Sequence changes in a minibinder for a DUF302 domain-containing protein

The target is a DUF302 domain-containing protein from Hyphomicrobiales. Its site combines a largely nonpolar sheet face, a strand edge open to backbone pairing, and the surrounding helices and loops.

Target sequence: MRKTIGALRGEGFGIITEIDVKKTLKEKLGVEFRNYRILGACNPKLAYEALQLEGKIGTMLPCNVVVNEIAQGRTEVAAIDPVASMQAIDNPQLKQSAERVRTLLQNVIESLKG

Starting binder, 75 residues: DNHGKAGPRSEKERKAFIADPELLISLVRKEMKKLAKKGEEDADLIRLFRALRKILRMVKNGNPDNVYRLEIDDN

Structure prediction before any mutation:
């Protein structure tokens, strides 16, 4: 978990939200669940550039990163790329900006390997 | 086997990824409805519900490559 937040910050992402799903379900519903966390991460410079190109893209920001303990000693880190869901948008500069976000997310994931 | 660089490659992998958000949103929605009948709200549940809904929207409405994931061993 701390490594994931540090890697995101190293690539210029700020953590806007963090939801501890296990804790929330236990405290609010009395239900046991495995370690599962949802991060909302935003790169403010890239977000500003994207909003300049397309004002309605703000509804798809921030990027969601899920940290999920799929088994003891094994964790899945999943970054949801908003660019792929906007393939119908015919704006080359917006696609280029979104590909930069994807590259930064790939760098985050790569840094977690070692 | 594009583990860690591309989203789910198969319908099976995509279904496995979204199964938890779908389960979780069902549980949270039920509790939110109970509270609403009492005239109550819980900010933590609302926040979790919105996050889960966004994840499902992004995954279900995008193509299979919109999830970039990596499995790692515990450090």
């Amino acid at each position: 978990m701390r490594k994931t937040i540090g890697a995101l910050r190293g690539e210029g992402f700020g953590i806007i939200t963090e939801i501890d799903v296990k804790k929330t379900l236990k405290e609010k519903l009395g239900v046991e669940f495995r370690n599962y966390r949802i991060l909302g991460a935003c790169n403010p410079k890239l977000a500003y550039e994207a909003l300049q190109l397309e004002g309605k893209i703000g509804t798809m920001l921030p990027c969601n990163v899920v940290v999920n303990e799929i088994a003891q000693g094994r964790t899945e880190v999943a970054a949801i790329d908003p660019v792929a869901s906007m393939q119908a948008i015919d704006n080359p500069q917006l696609k280029q900006s979104a590909e930069r976000v994807r590259t930064l997310l790939q760098n985050v994931i790569e840094s977690l390997k070692g | 086997d594009n583990h860690g660089k591309a989203g789910p490659r198969s319908e099976k992998e995509r279904k496995a990824f979204i199964a938890d958000p779908e389960l979780l949103i069902s549980l949270v929605r039920k509790e939110m409805k109970k509270l609403a009948k009492k005239g109550e709200e819980d900010a933590d549940l609302i926040r979790l519900f919105r996050a889960l809904r966004k994840i499902l929207r992004m995954v279900k409405n995008g193509n299979p490559d919109n999830v970039y994931r990596l499995e790692i061993d515990d450090n």

The binder lays two helices against the site and pairs a short strand with target residues Thr75 to Ala79. All structures are computed, and statements about binding describe predicted interface quality, untested by experiment. Each mutant is made from, and compared with, the working design, which is the best so far and initially the starting binder.

1. Asp20→Ala, Asp42→Leu, Leu52→Phe and Met58→Arg together are predicted to diminish binding greatly. The original aspartates form salt bridges with target Arg34 and Lys28, while Leu52 and Met58 in the second helix cover target Ile38, Met60 and Ile80. The mutant cannot be placed reliably. Lost charge pairs, added bulk and a charge on a nonpolar patch are all possible causes.

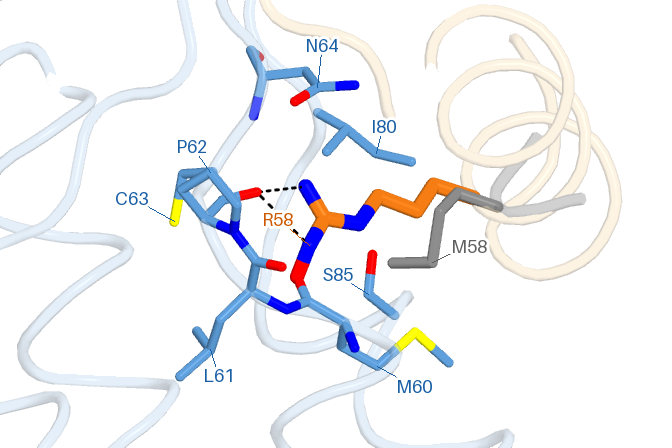
Met58→Arg near target Met60, Asn64 and Ile80, with the old side chain gray, the new one orange and target residues blue. Here and below, any dashes link polar atoms that lie close in one sampled model; the text goes by what most predictions agree on, which may be fewer bonds.

2. Arg47→Ile leaves predicted binding about the same and is not kept. Either side chain rests against target Ile19 from the second helix, suggesting that this contact does not need a charge.

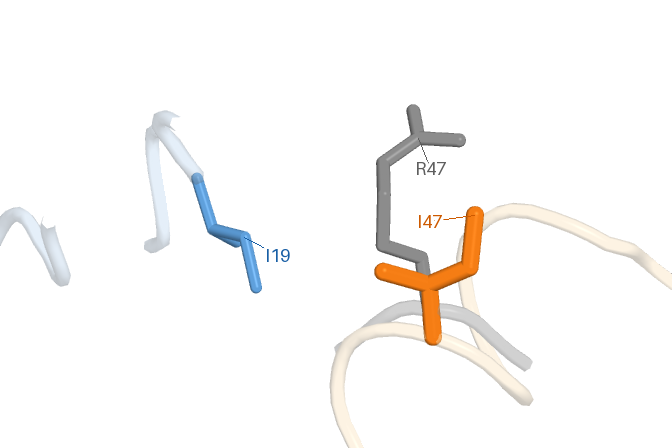
Arg47→Ile beside target Ile19.

3. With Gly62→Thr, predicted binding is again essentially unchanged. The loop glycine only grazes target Ser85, whereas threonine lies against target Ala84, and binder Val59 now reaches target Ile80. The added packing brings no evident benefit, so glycine stays.

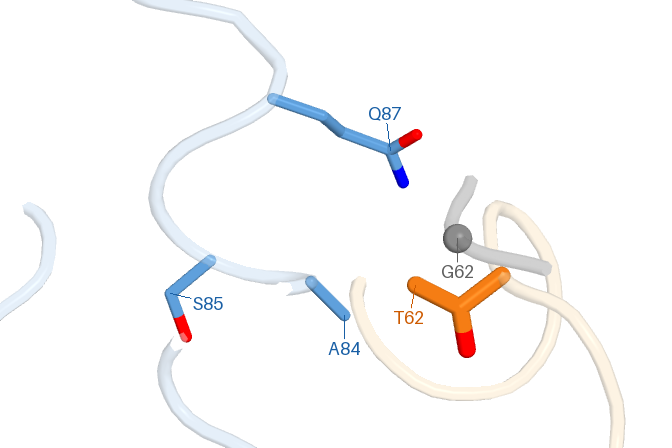
Gly62→Thr near target Ala84, Ser85 and Gln87.

4. Combining Leu45→Lys, Lys54→Asn and Ile55→Arg is predicted to diminish binding sharply. In the working design's second helix, Leu45 meets target Lys28 and Leu29, Lys54 hydrogen bonds to the target backbone at Leu61 and Pro62, and Ile55 covers target Ile38 and Ile80. No dependable complex emerges for the mutant, plausibly because two nonpolar packing residues become charged, although the changes are not separated.

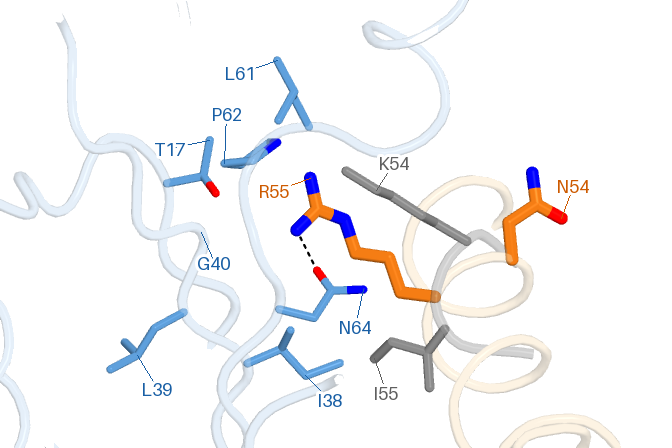
Ile55→Arg and Lys54→Asn near target Ile38, Leu61, Pro62 and Asn64.

5. Asp20→Gln, Lys54→Tyr, Met58→Gln and Asn66→Tyr have little net effect on predicted binding. The salt bridge from position 20 to target Arg34 disappears, as does the backbone hydrogen bond from position 66 to target Asp81. In possible compensation, Tyr54 bonds to the backbone of target Met60, and Gln58 to target Asn64 and Ser85. None is carried forward.

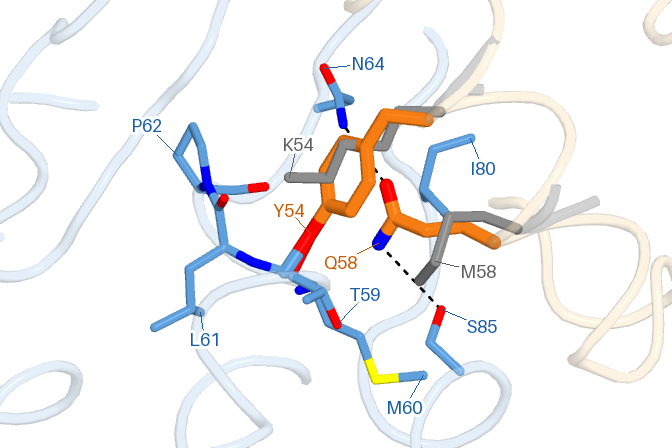
Lys54→Tyr and Met58→Gln near target Met60, Asn64, Ile80 and Ser85.

6. Predicted binding holds steady with Lys5→Thr, Leu27→Ala and Leu45→Ile, which are not retained. Binder positions 5 and 27 only skim the target before and after. Ile45, nonpolar and similar in size to leucine, preserves the packing against target Lys28 and Leu29.

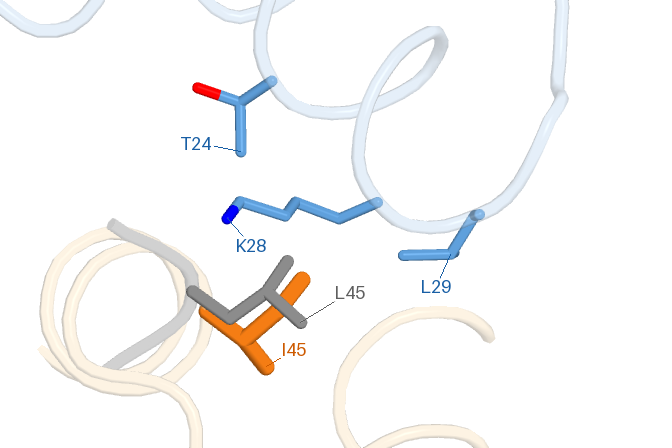
Leu45→Ile beside target Thr24, Lys28 and Leu29.

7. Leu70→Ala is predicted to boost binding. This strand residue keeps its backbone hydrogen bond with target Val77, while its side chain exchanges target Ile109 and Lys113 for Leu112. Binder Phe17, Val59 and Ile72 gain contacts with target Val66, Ile80 and Val77, respectively, so the smaller side chain may let the binder settle more closely. This mutant becomes the working design.

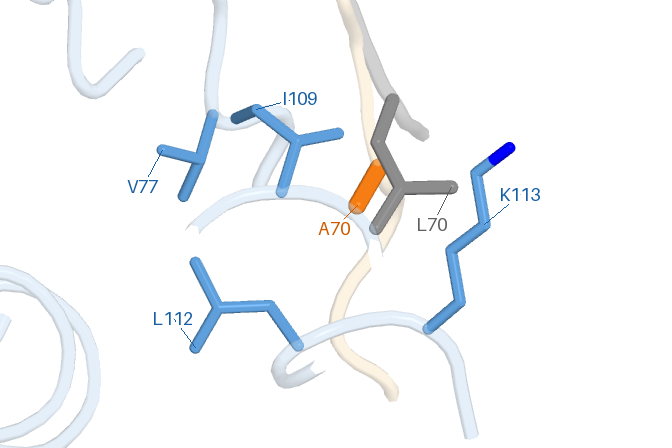
Leu70→Ala among target Val77, Ile109, Leu112 and Lys113.

8. The mutant carrying Phe17→Tyr, Lys54→His and Glu71→Leu is predicted to have diminished binding. In the first helix, Tyr17 loses phenylalanine's packing against target Val66 and Ala78, perhaps because a hydroxyl suits that nonpolar patch poorly. His54 lacks lysine's hydrogen bonds to the target backbone, and Leu71 gives up a salt bridge with target Arg74, though binder Asp73 takes it over. Any of these losses could contribute.

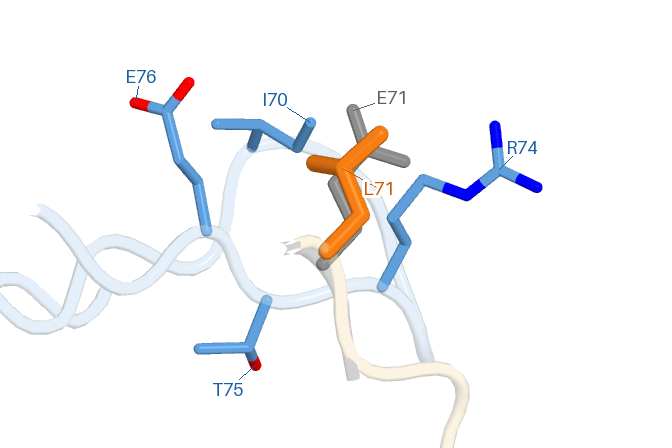
Glu71→Leu near target Ile70, Arg74 and Glu76.

9. Leu24→Tyr alone is predicted to diminish binding greatly. Leucine projects from the first helix into a cluster of target Val21, Phe33 and Tyr36, whereas tyrosine meets target Leu25 and Phe33. Binder Phe17 also loses its packing on the sheet, and Asp20 its salt bridge. The longer, hydroxyl-bearing side chain appears to disturb how this helix sits.

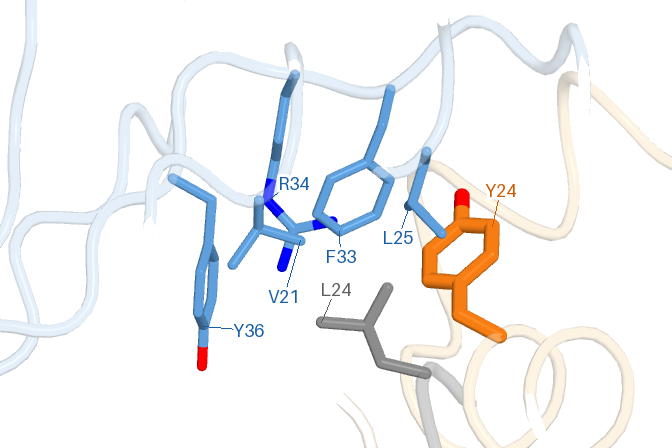
Leu24→Tyr among target Val21, Leu25, Phe33 and Tyr36.

10. Arg9→Met makes no clear difference to predicted binding and is not adopted here. The loop arginine has no persistent partner, and methionine merely brushes target Ala78. Binder Ala6 gains contacts with target Ile109 and Glu110, while Ala70 loses target Leu112, possibly an even exchange.

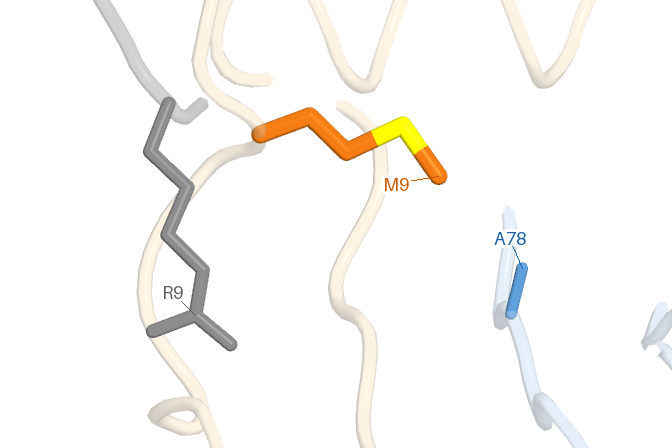
Arg9→Met near target Ala78, with the old binder superimposed on the new pose.

11. Leu48→Arg is predicted to diminish binding severely. Leucine in the second helix sits against target Ile19 and Thr24, and with arginine the binder has no well-defined placement. A long, charged side chain probably cannot be accommodated on this mostly nonpolar surface.

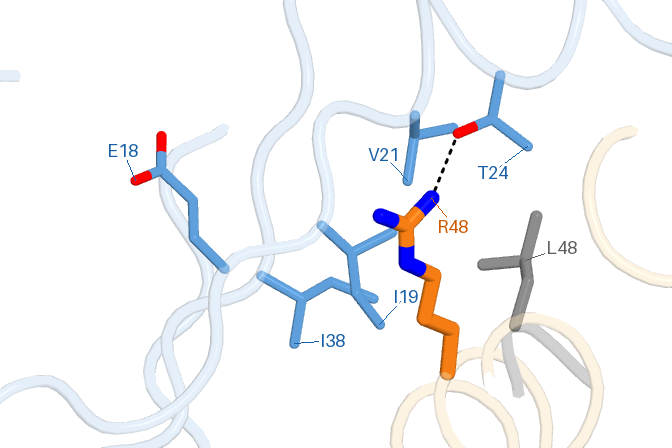
Leu48→Arg near target Ile19, Val21, Thr24 and Ile38.

12. Together, Arg9→Met, Asn63→Pro and Ala70→Val are predicted to boost binding, and all three enter the working design. Val70 keeps the backbone pairing and alanine's contact with target Leu112, adding target Ile109 and Lys113. In the preceding loop, Pro63 reaches target Ala84 where asparagine had no lasting contact, while Met9 stays marginal. Valine suits strands and may fill this space better than alanine or leucine, but its contribution is not isolated.

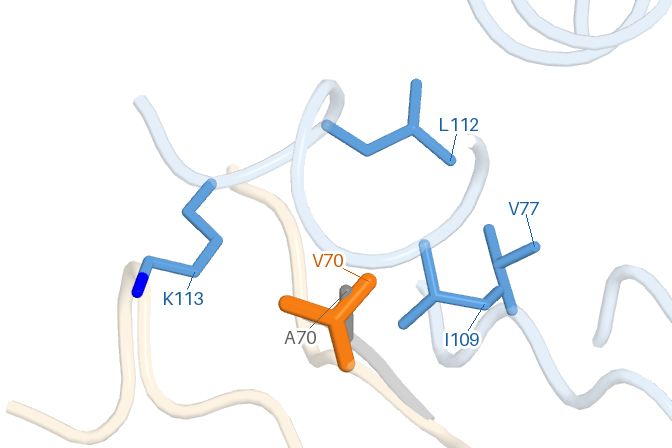
Ala70→Val among target Val77, Ile109, Leu112 and Lys113.

13. Asn66→Lys, Tyr68→Lys and Val70→Asp are predicted to diminish binding by a wide margin. The original residues pair with the backbone of target Asp81, Ala79 and Val77, and Tyr68 and Val70 also lean on the target helix around Ile109. In the mutant the binder shifts, these contacts vanish, and both lysines meet target Glu76. Charged side chains seem ill suited to this face of the binder strand.

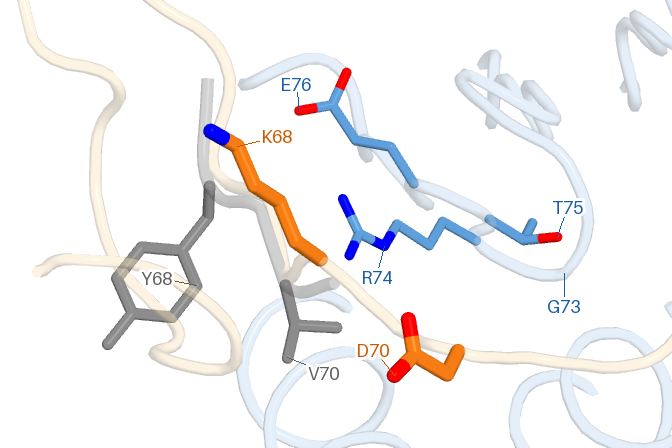
Tyr68→Lys and Val70→Asp near target Gly73 to Glu76, with the old binder superimposed on the new pose.

14. With Lys54→Arg, Met58→Ala, Glu71→Asp and Ile72→Glu, predicted binding stays about level, and the working design stands. Positions 54 and 58 largely withdraw from the target, and the contacts do not explain why this costs so little. On the strand, Asp71 keeps the salt bridge with target Arg74, and Glu72 keeps the backbone bond with target Thr75 despite losing target Leu112.

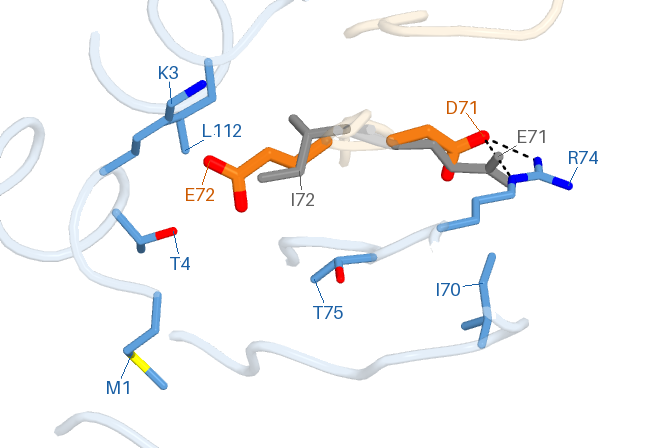
Ile72→Glu and Glu71→Asp near target Lys3, Arg74, Thr75 and Leu112.

15. Leu45→Ser, Arg47→Ile, Asn66→Thr and Tyr68→Phe are jointly predicted to diminish binding. Small, polar Ser45 loses most of leucine's contact with target Lys28 and Leu29, and Phe68 lacks tyrosine's hydrogen bond to target Glu110. Backbone pairing at positions 66 and 68 survives, and Ile47 is neutral in mutant 2, so the lost side-chain contacts are the likelier causes.

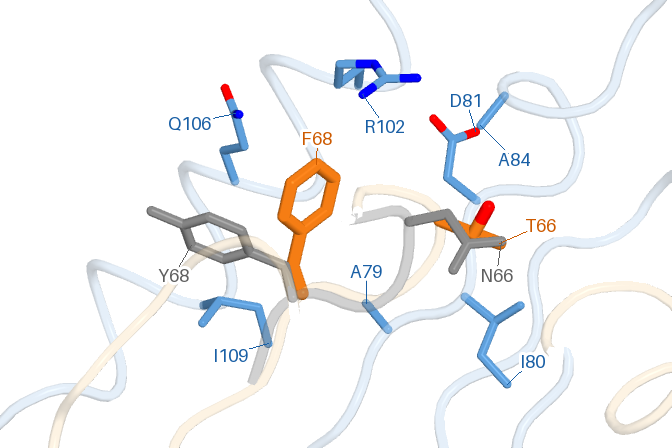
Tyr68→Phe and Asn66→Thr near target Ala79, Asp81, Arg102 and Gln106.

16. Binding is also predicted to diminish with Leu24→Phe, Ile55→Phe, Met58→Thr and Asp74→Thr. Phe24 retains leucine's partners, and Thr74 the backbone bond with target Gly73, while Thr58 trades target Pro82 and Ser85 for Ile80. Binder positions 55 and 51 both lose target Ile38, and Leu45 loses target Leu29. The bulkier rings may push the second helix away, though no single change can be blamed.

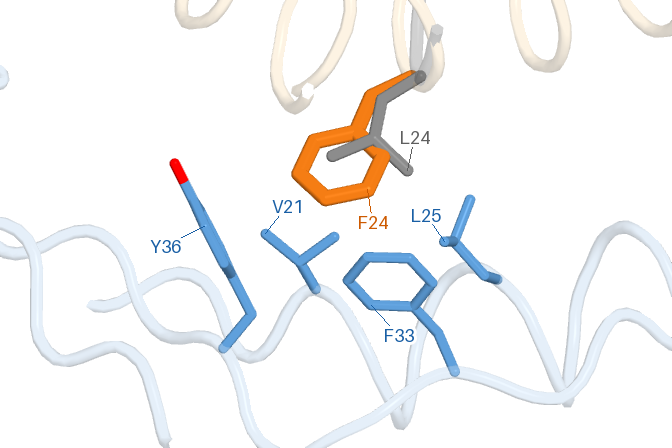
Leu24→Phe among target Val21, Leu25, Phe33 and Tyr36.

17. Asp1→Ser, Pro8→Lys, Pro21→Leu and Lys54→Arg are predicted to boost binding, and all are kept. Positions 1 and 8 have no stable target contact, and position 21 still only grazes target Tyr36. Arg54 retains the hydrogen bond to the backbone of target Pro62 and exchanges target Met60 for a bond to Asn64, while binder Tyr68 gains one to target Gln106. Arginine's branched tip may help bridge these groups, but mutant 14 also carries it without a gain, so any benefit may depend on the accompanying changes.

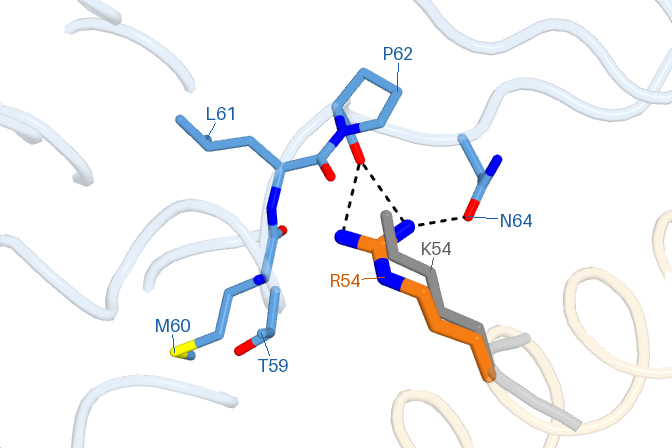
Lys54→Arg near target Met60, Pro62 and Asn64.

Mutant 17 is the best design overall. Relative to the start it carries Asp1→Ser, Pro8→Lys, Arg9→Met, Pro21→Leu, Lys54→Arg, Asn63→Pro and Leu70→Val, which together are predicted to boost binding greatly and give a confidently modelled interface.

Final sequence: SNHGKAGKMSEKERKAFIADLELLISLVRKEMKKLAKKGEEDADLIRLFRALRRILRMVKNGPPDNVYRVEIDDN

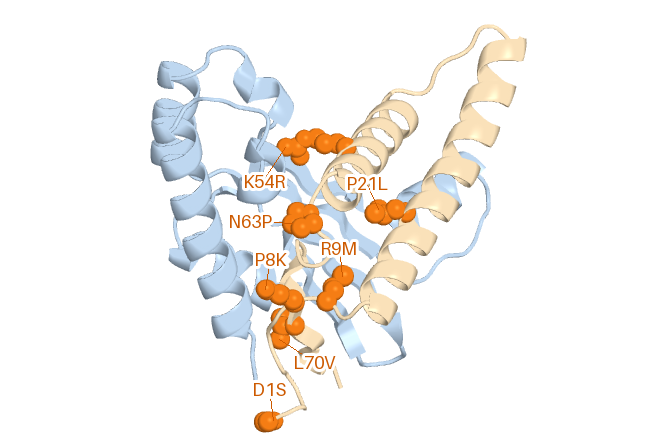
The final complex, with the target pale blue, the binder pale orange and side chains that differ from the start as orange spheres.

For this target, the predictions favor a binder whose backbone pairs with the target from Gly73 to Asp81, through binder positions 66, 68, 70, 72 and 74. Along that stretch they favor tyrosine at 68 and a compact nonpolar residue at 70, valine or alanine over leucine, facing the target's last helix. On the binder helices they favor Phe17 and aliphatic residues at 24, 45, 48, 52 and 55, covering the surface around target Ile19, Val21, Leu29 and Ile38.

Position 54 appears to suit a long hydrogen-bond donor that reaches the target loop around Pro62. Salt bridges to target Lys28, Arg34, Arg74 and Glu76 border the interface, although none is tested alone, and binder positions 9, 47 and 62 tolerate the substitutions tried. The predictions argue most clearly against tyrosine at 24 and arginine at 48. Combined changes also suggest avoiding charges at 45, 55, 68 and 70, and extra aromatic bulk where the second helix meets the sheet.